Variants of an antibody Fv against a Nocardia DUF1918 protein

The starting design was an antibody Fv, with a heavy chain (HC) and a light chain (LC), modelled against the strands and adjoining loops of a DUF1918 domain-containing protein from Nocardia.

Target: MSEFYVDEIFPVSFRPTPFLVGRAIGDFVIGQHVELRKRDGASYQGVLESVDFHKSPSGQYSFVFSEGVSLRAEPGDVIYSIPADNGVGK

Starting design: VH: EVQLVESGAEVKKPGSSVKVSCKASGDTSTDLNISWVRQAPGQGLEWMGGILGNNVVRNYAQKFQGRVTITADESTSTAYMELSSLRSEDTAVYYCARIALLEIAPGTYVYALDVWGQGTTVTVSS VL: QSALTQPASVSGSLGQSVTISCTGSSSDVGDGAGFSWYQQHPGKAPNLMIYDTNRASGVSNRFSGSKSGNTASLTISGLQAEDEADYYCSSLLSMLDMVFGGGTKLTVL

Here is the predicted structure of the unmutated complex.
Amino acid sequence: MSEFYVDEIFPVSFRPTPFLVGRAIGDFVIGQHVELRKRDGASYQGVLESVDFHKSPSGQYSFVFSEGVSLRAEPGDVIYSIPADNGVGK
Amino acid sequence: EVQLVESGAEVKKPGSSVKVSCKASGDTSTDLNISWVRQAPGQGLEWMGGILGNNVVRNYAQKFQGRVTITADESTSTAYMELSSLRSEDTAVYYCARIALLEIAPGTYVYALDVWGQGTTVTVSS
Amino acid sequence: QSALTQPASVSGSLGQSVTISCTGSSSDVGDGAGFSWYQQHPGKAPNLMIYDTNRASGVSNRFSGSKSGNTASLTISGLQAEDEADYYCSSLLSMLDMVFGGGTKLTVL
């Protein structure tokens, strides 16, 4: 199971969803299904849509998740990978 | 100066797999960010996929989804591309190339493939 | 999958100038994570020539890149015999999402 720890949310006016800046544990594949698990027990599913460069040598990455996850993610949240039964991403 | 050295040429039968290595040497203080590109005889360049960091994020071109696996071993500064279920049309030269962040103006950057391996010829024949 | 369109071939005489075009969408040429030109001599690996509109290290100032709208151009002035090669445009739509043009064979007459 891979985990993405959200450190910061960067809304960008020319893009439909924000960059989520954070730290990755484990590995990810673009198109992989993911789940945001909130403290109140709510969960939201989505996909990892793209990655961009985070300039800092802090070990952070800028991930773009689909709307179901990106609109609800907050700093301090963790986004978990969902194992795919055939390994095909979207 | 960084150099990428790929493993030697391979002759494979249809239905088998090939695993090509790409070793980075020289200044390896940055993350191993590698793109894989192939070129069939007499054809253009075709992007297959890539990997960032020590197996942190991968992506594959849709054409190769399910057949290609790209990995990295940071301890040896080596990336790998494995292509399974080989067919004759997979006969090609397989390149690895470093994904670099290059400044185009103060504070403005783009990505490019700035260093390329020498290429690995894979021949698939019965 | 994006399409970058290049002419299949171009030619020019020694000492002249030639321009190779590459046309795509605005996300392929203008707004992506990177646009580049590569040169490939027969039997050799590609070599980065231009990133965005800047020359890569060690590339002659006879090579220049420009972009206008959805079209990028590679211009080679003072053509020399060693300029005879294949030229590819490329776009990185993100760090891990890339496309190449079909390539242009330059013949020096």

Numbering is sequential along each chain, and residues without an HC or LC label belong to the target. In CDR-H2, HC V56 and HC R58 formed backbone hydrogen bonds with F28, and HC R58 added another with I30 and a salt bridge with D27. HC V57 lay against I30, V51 and F63. In CDR-H3, HC L101 and HC Y111 met F53, while LC M95 and LC L96 in CDR-L3 covered V51 through F53. All structures and binding outcomes here were computed, with no measurements behind them. Each trial was built on and compared with the incumbent, the best design up to that point.

Trial 1. With the swap LC M95R, the binder was predicted to bind less readily. The methionine had rested against D52 and F53, and the variant could not be placed reliably. The nearby negative charge of D52 was apparently not enough to make arginine a suitable replacement.

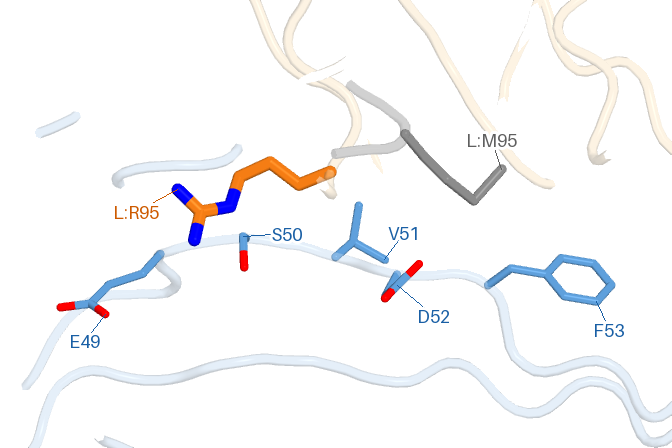
LC M95R laid onto the earlier pose near V51, D52 and F53, with the old side chain gray, the new one orange and target residues blue. These views use one predicted model apiece and draw its polar contacts as dashes; the description keeps to bonds found in a majority of the models.

Trial 2. The model indicated impaired binding for HC N59L with LC S94H. HC N59 had contacted I30, and LC S94 had only grazed S50 and V51. No dependable pose emerged, and the loss could not be assigned to either swap.

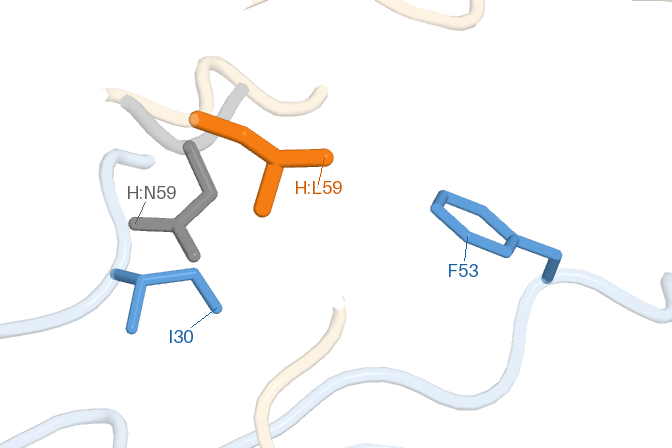
HC N59L with target I30 and F53.

Trial 3. The HC L101I variant had a much higher predicted affinity and became the incumbent. Both isomers contacted F53, but CDR-H2 gained contacts: HC L52 with Y61, HC V57 with F28 and HC R58 with V29. Isoleucine branches closer to the backbone, which may have constrained CDR-H3 in a way that seated the neighboring loop better.

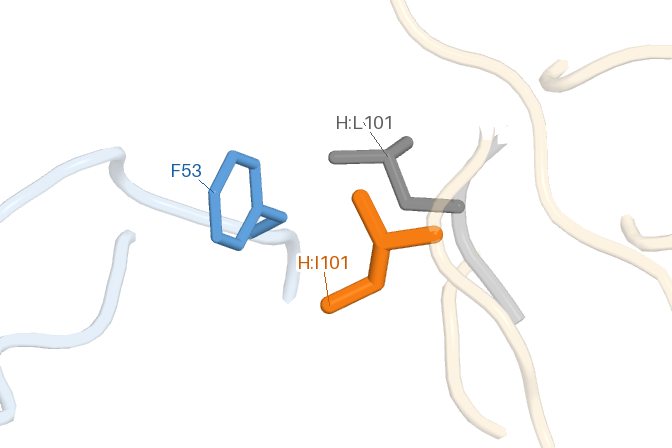
HC L101I with target F53.

Trial 4. When LC M95R was introduced into this incumbent, the computed verdict was severe impairment. Methionine had made a backbone hydrogen bond with V51 and lain against D52 and F53, whereas arginine only brushed S50 and V51. The pose shifted and the CDR-H2 contacts gained in trial 3 disappeared. New ones, including a salt bridge from HC D31 to K55, did not compensate.

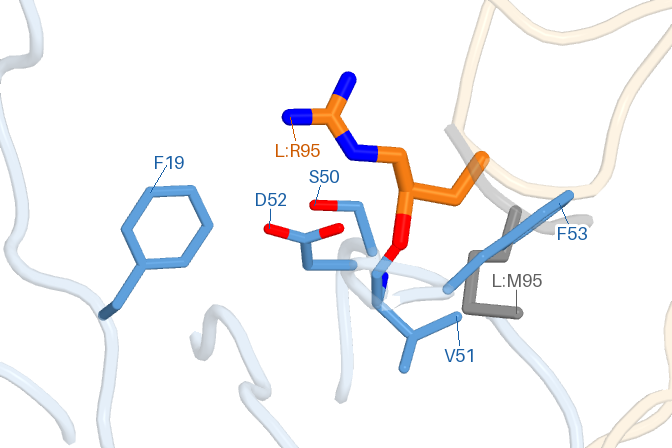
LC M95R with target S50, V51, D52 and F53.

Trial 5. Carrying HC V110T and LC L92A, the binder was expected to bind more readily, and both swaps were kept. Neither position, in CDR-H3 and CDR-L3 respectively, touched the target consistently before or after. The contacts did not explain the gain, and neither swap was tested alone.

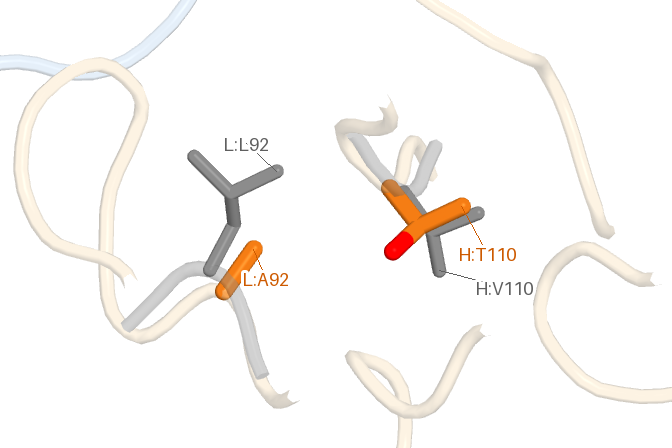
HC V110T and LC L92A, with no target residue close enough to be drawn.

Trial 6. For the reversion HC I101L, the model returned greatly impaired binding. Leucine still reached F53, so contact with that ring was not sufficient. Together with trial 3, this suggested that side-chain shape mattered here, since the two residues match in size and are similarly hydrophobic.

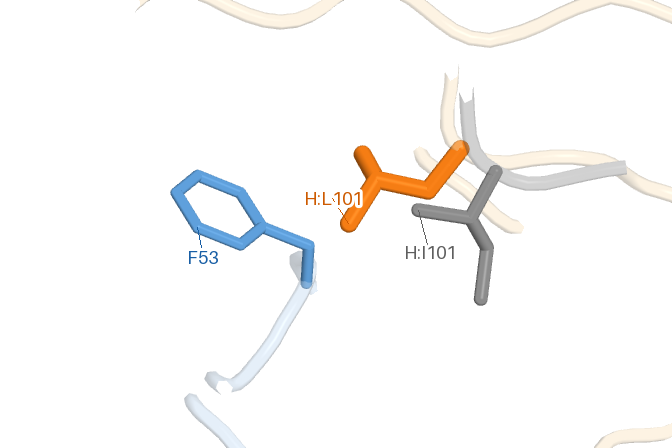
HC I101L with target F53.

Trial 7. With HC R58H and HC I101Y, predicted affinity was far below the incumbent's. Histidine preserved the backbone bonds to F28 and I30 but replaced the D27 salt bridge with a hydrogen bond. The new tyrosine stayed on F53, while HC Y109 lost contact with that ring. Lost charge, added bulk or both could have been responsible.

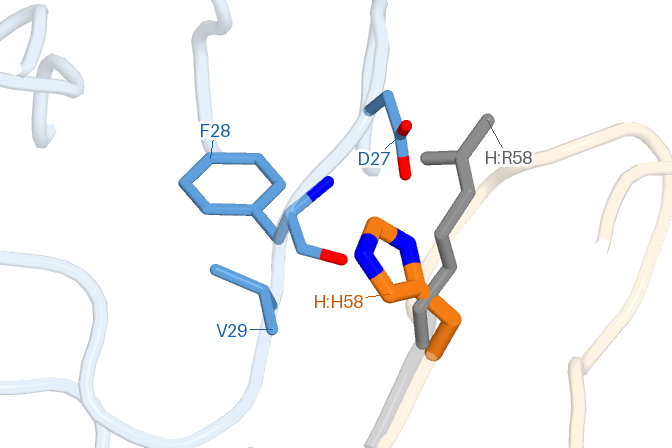
HC R58H with target D27, F28 and V29.

Trial 8. On introducing LC M95R into the incumbent from trial 5, the computed verdict was a large impairment. Arginine lay against V51 and D52 but lost the F53 contact and the backbone bond to V51. Losses in three backgrounds suggested that this largely nonpolar site suited a flexible, uncharged side chain.

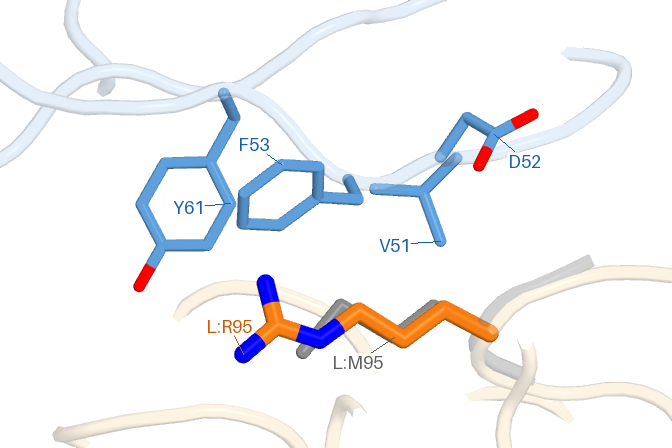
LC M95R with target V51, D52, F53 and Y61.

Trial 9. With HC V56M and HC N59M, the binder was predicted to bind far less readily. The valine had bonded to the F28 backbone and touched Y61, and the asparagine had met I30. The variant's placement was uncertain. Longer side chains may have disturbed the close backbone pairing, although their effects were not separated.

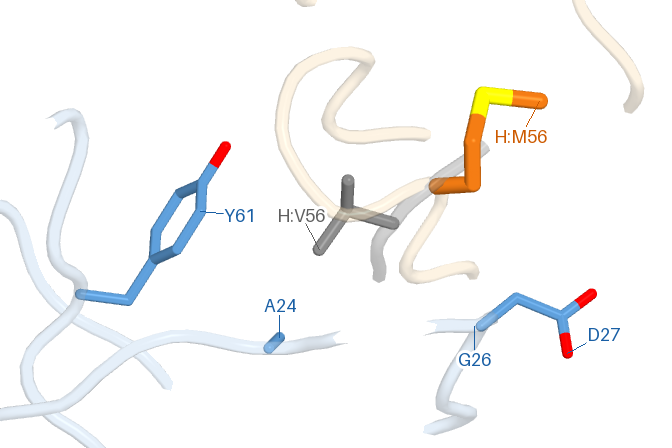
HC V56M laid onto the earlier pose near target A24, G26, D27 and Y61.

Trial 10. The model reported essentially unaltered binding for HC D31E, and the incumbent stayed. The CDR-H1 aspartate had no persistent target contact, whereas the longer glutamate formed a hydrogen bond with Y61. Such a bond may yield little when it merely replaces bonds to water.

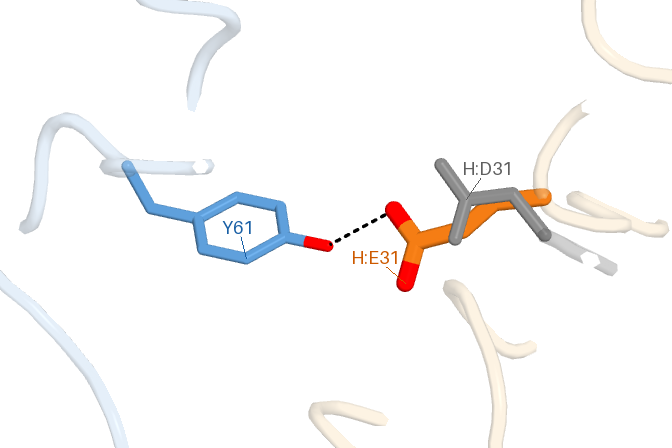
HC D31E with target Y61.

Trial 11. The HC Y111A variant showed higher predicted affinity and became the incumbent. Tyrosine had lain against D52 and F53, with hydrogen bonds to D52 and the F53 backbone, and alanine kept only the nonpolar F53 contact. Around it, LC A92 reached F53, HC Y109 reached K55, and HC I101 left F53. Removing the large ring probably let the loops settle into a fit worth more than the lost bonds.

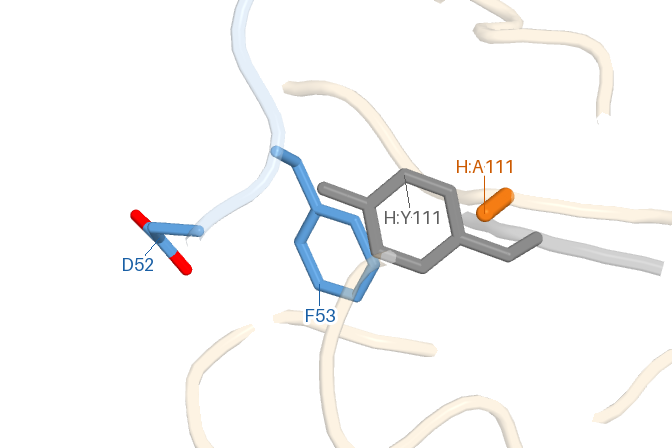
HC Y111A with target D52 and F53.

Trial 12. When HC D31E was introduced into the new incumbent, the computed verdict was no appreciable change, and the swap was not kept. Aspartate by now formed its own hydrogen bond with Y61. Glutamate retained that bond and leaned on the same residue, apparently adding little.

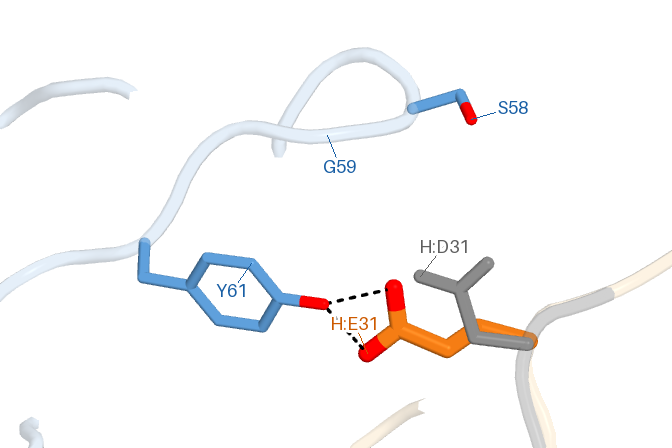
HC D31E with target S58, G59 and Y61.

Trial 13. Bearing HC R58I, the binder was expected to bind less readily. The backbone bonds to F28 and I30 survived, but the D27 salt bridge and V29 contact were lost. HC L52 also left Y61, and HC V57 left F28. This single swap implicated the arginine side chain, which offers both a positive tip and a long aliphatic stem.

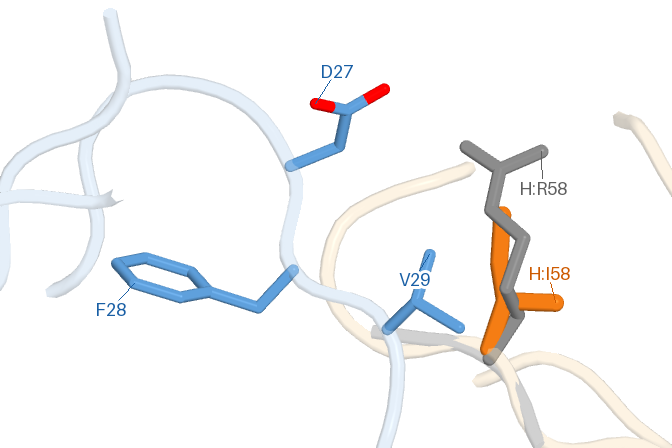
HC R58I with target D27, F28 and V29.

Trial 14. For LC S94D, modelled binding was about the same, leaving the incumbent in place. Serine had skimmed S50, V51 and F53, and aspartate sat more firmly against S50 and V51. The closer contact may have been offset by the cost of partly shielding a charge from water.

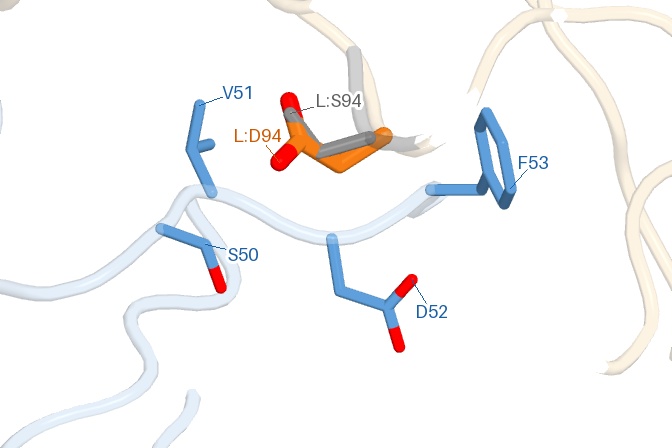
LC S94D with target S50, V51, D52 and F53.

Trial 15. The predicted affinity of LC D31A roughly matched that of the incumbent, which was retained. Both side chains at this CDR-L1 position contacted F14, suggesting that the carboxylate contributed little.

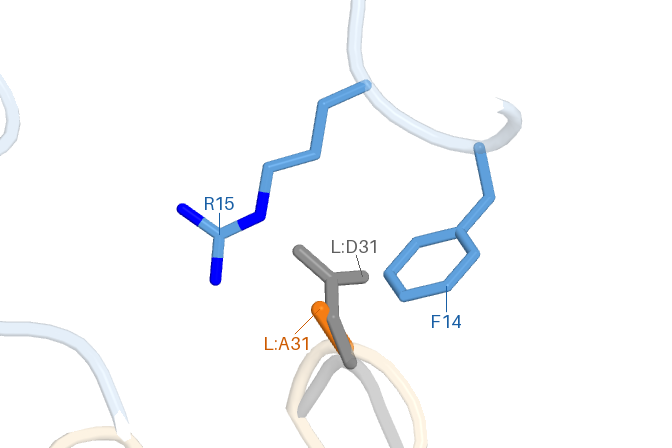
LC D31A with target F14 and R15.

Trial 16. With HC R58I and LC L96K introduced together, the computed verdict was severe impairment. No trustworthy pose was obtained. The first swap removed the partner of D27, and the second put a charge where leucine had met nonpolar V51. The loss exceeded that for HC R58I alone, so the lysine probably added to it.

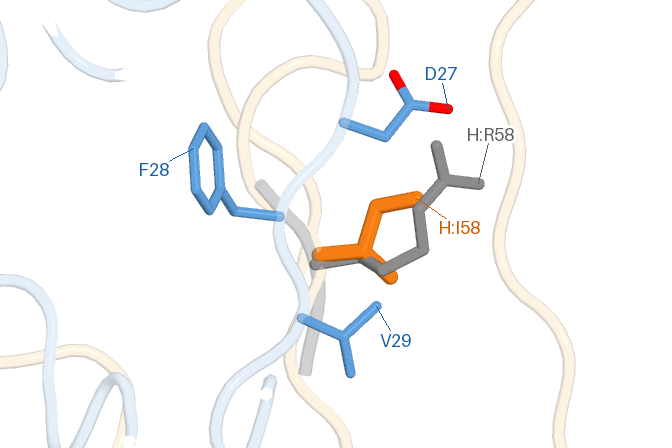
HC R58I with target D27, F28 and V29.

Trial 17. With HC G53E, the binder was predicted to bind much less readily. Glycine had scarcely reached Y61, whereas glutamate rested against it and formed a hydrogen bond. However, HC V57 lost F28 and HC R58 lost V29. Glycine's small size or backbone freedom may have been needed to seat CDR-H2.

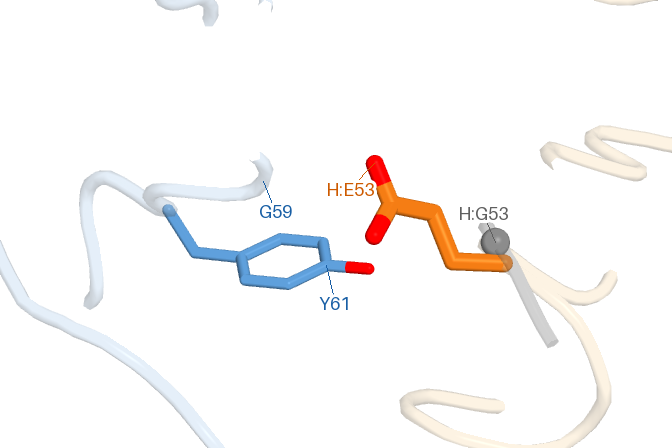
HC G53E with target G59 and Y61.

Trial 18. The model gave strongly impaired binding for HC V57W with LC L96T. The valine had fitted against F28, I30 and F63, and the leucine against V51; the variant had no well-defined placement. Tryptophan may have been too large, or threonine too small and polar, but the pair did not distinguish these explanations.

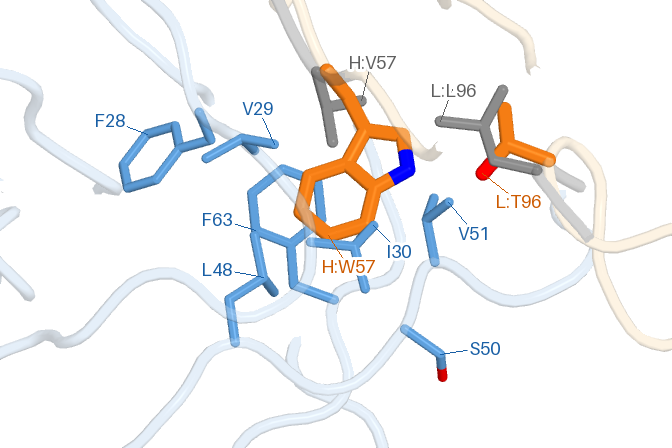
HC V57W and LC L96T laid onto the earlier pose near target F28, I30, V51 and F63.

The best design overall was the incumbent from trial 11, carrying HC L101I, HC V110T, HC Y111A and LC L92A. Its predicted binding was far better than that of the start, and its interface was modelled with confidence.

Final design: VH: EVQLVESGAEVKKPGSSVKVSCKASGDTSTDLNISWVRQAPGQGLEWMGGILGNNVVRNYAQKFQGRVTITADESTSTAYMELSSLRSEDTAVYYCARIAILEIAPGTYTAALDVWGQGTTVTVSS VL: QSALTQPASVSGSLGQSVTISCTGSSSDVGDGAGFSWYQQHPGKAPNLMIYDTNRASGVSNRFSGSKSGNTASLTISGLQAEDEADYYCSSALSMLDMVFGGGTKLTVL

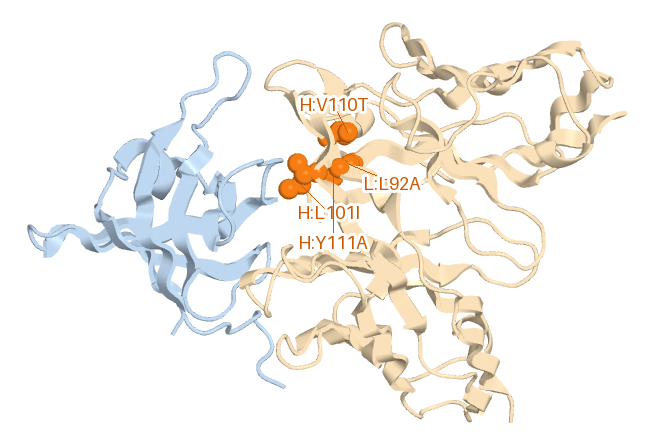
The whole final complex, with the target pale blue, the binder pale orange and side chains that differ from the start as orange spheres.

Overall, the predictions favored a binder that held two patches of this target. At D27 through I30, they favored backbone pairing through HC V56 and HC R58, with a long, positive side chain at HC 58 to meet D27 and glycine at HC 53. Compact residues at HC 56, HC 57 and HC 59 also appeared preferable, although that evidence came only from paired swaps.

At V51 through H54, the predictions favored nonpolar side chains of suitable shape: methionine over arginine at LC 95, probably leucine at LC 96, isoleucine over leucine at HC 101, and alanine over tyrosine at HC 111. HC T110 and LC A92 were favored as a pair, while HC 31, LC 31 and LC 94 tolerated the swaps tried. The changes to avoid were positive charge beside V51 and F53, added bulk in CDR-H2 and loss of the D27 salt bridge. Extra side-chain hydrogen bonds did not by themselves improve predicted binding.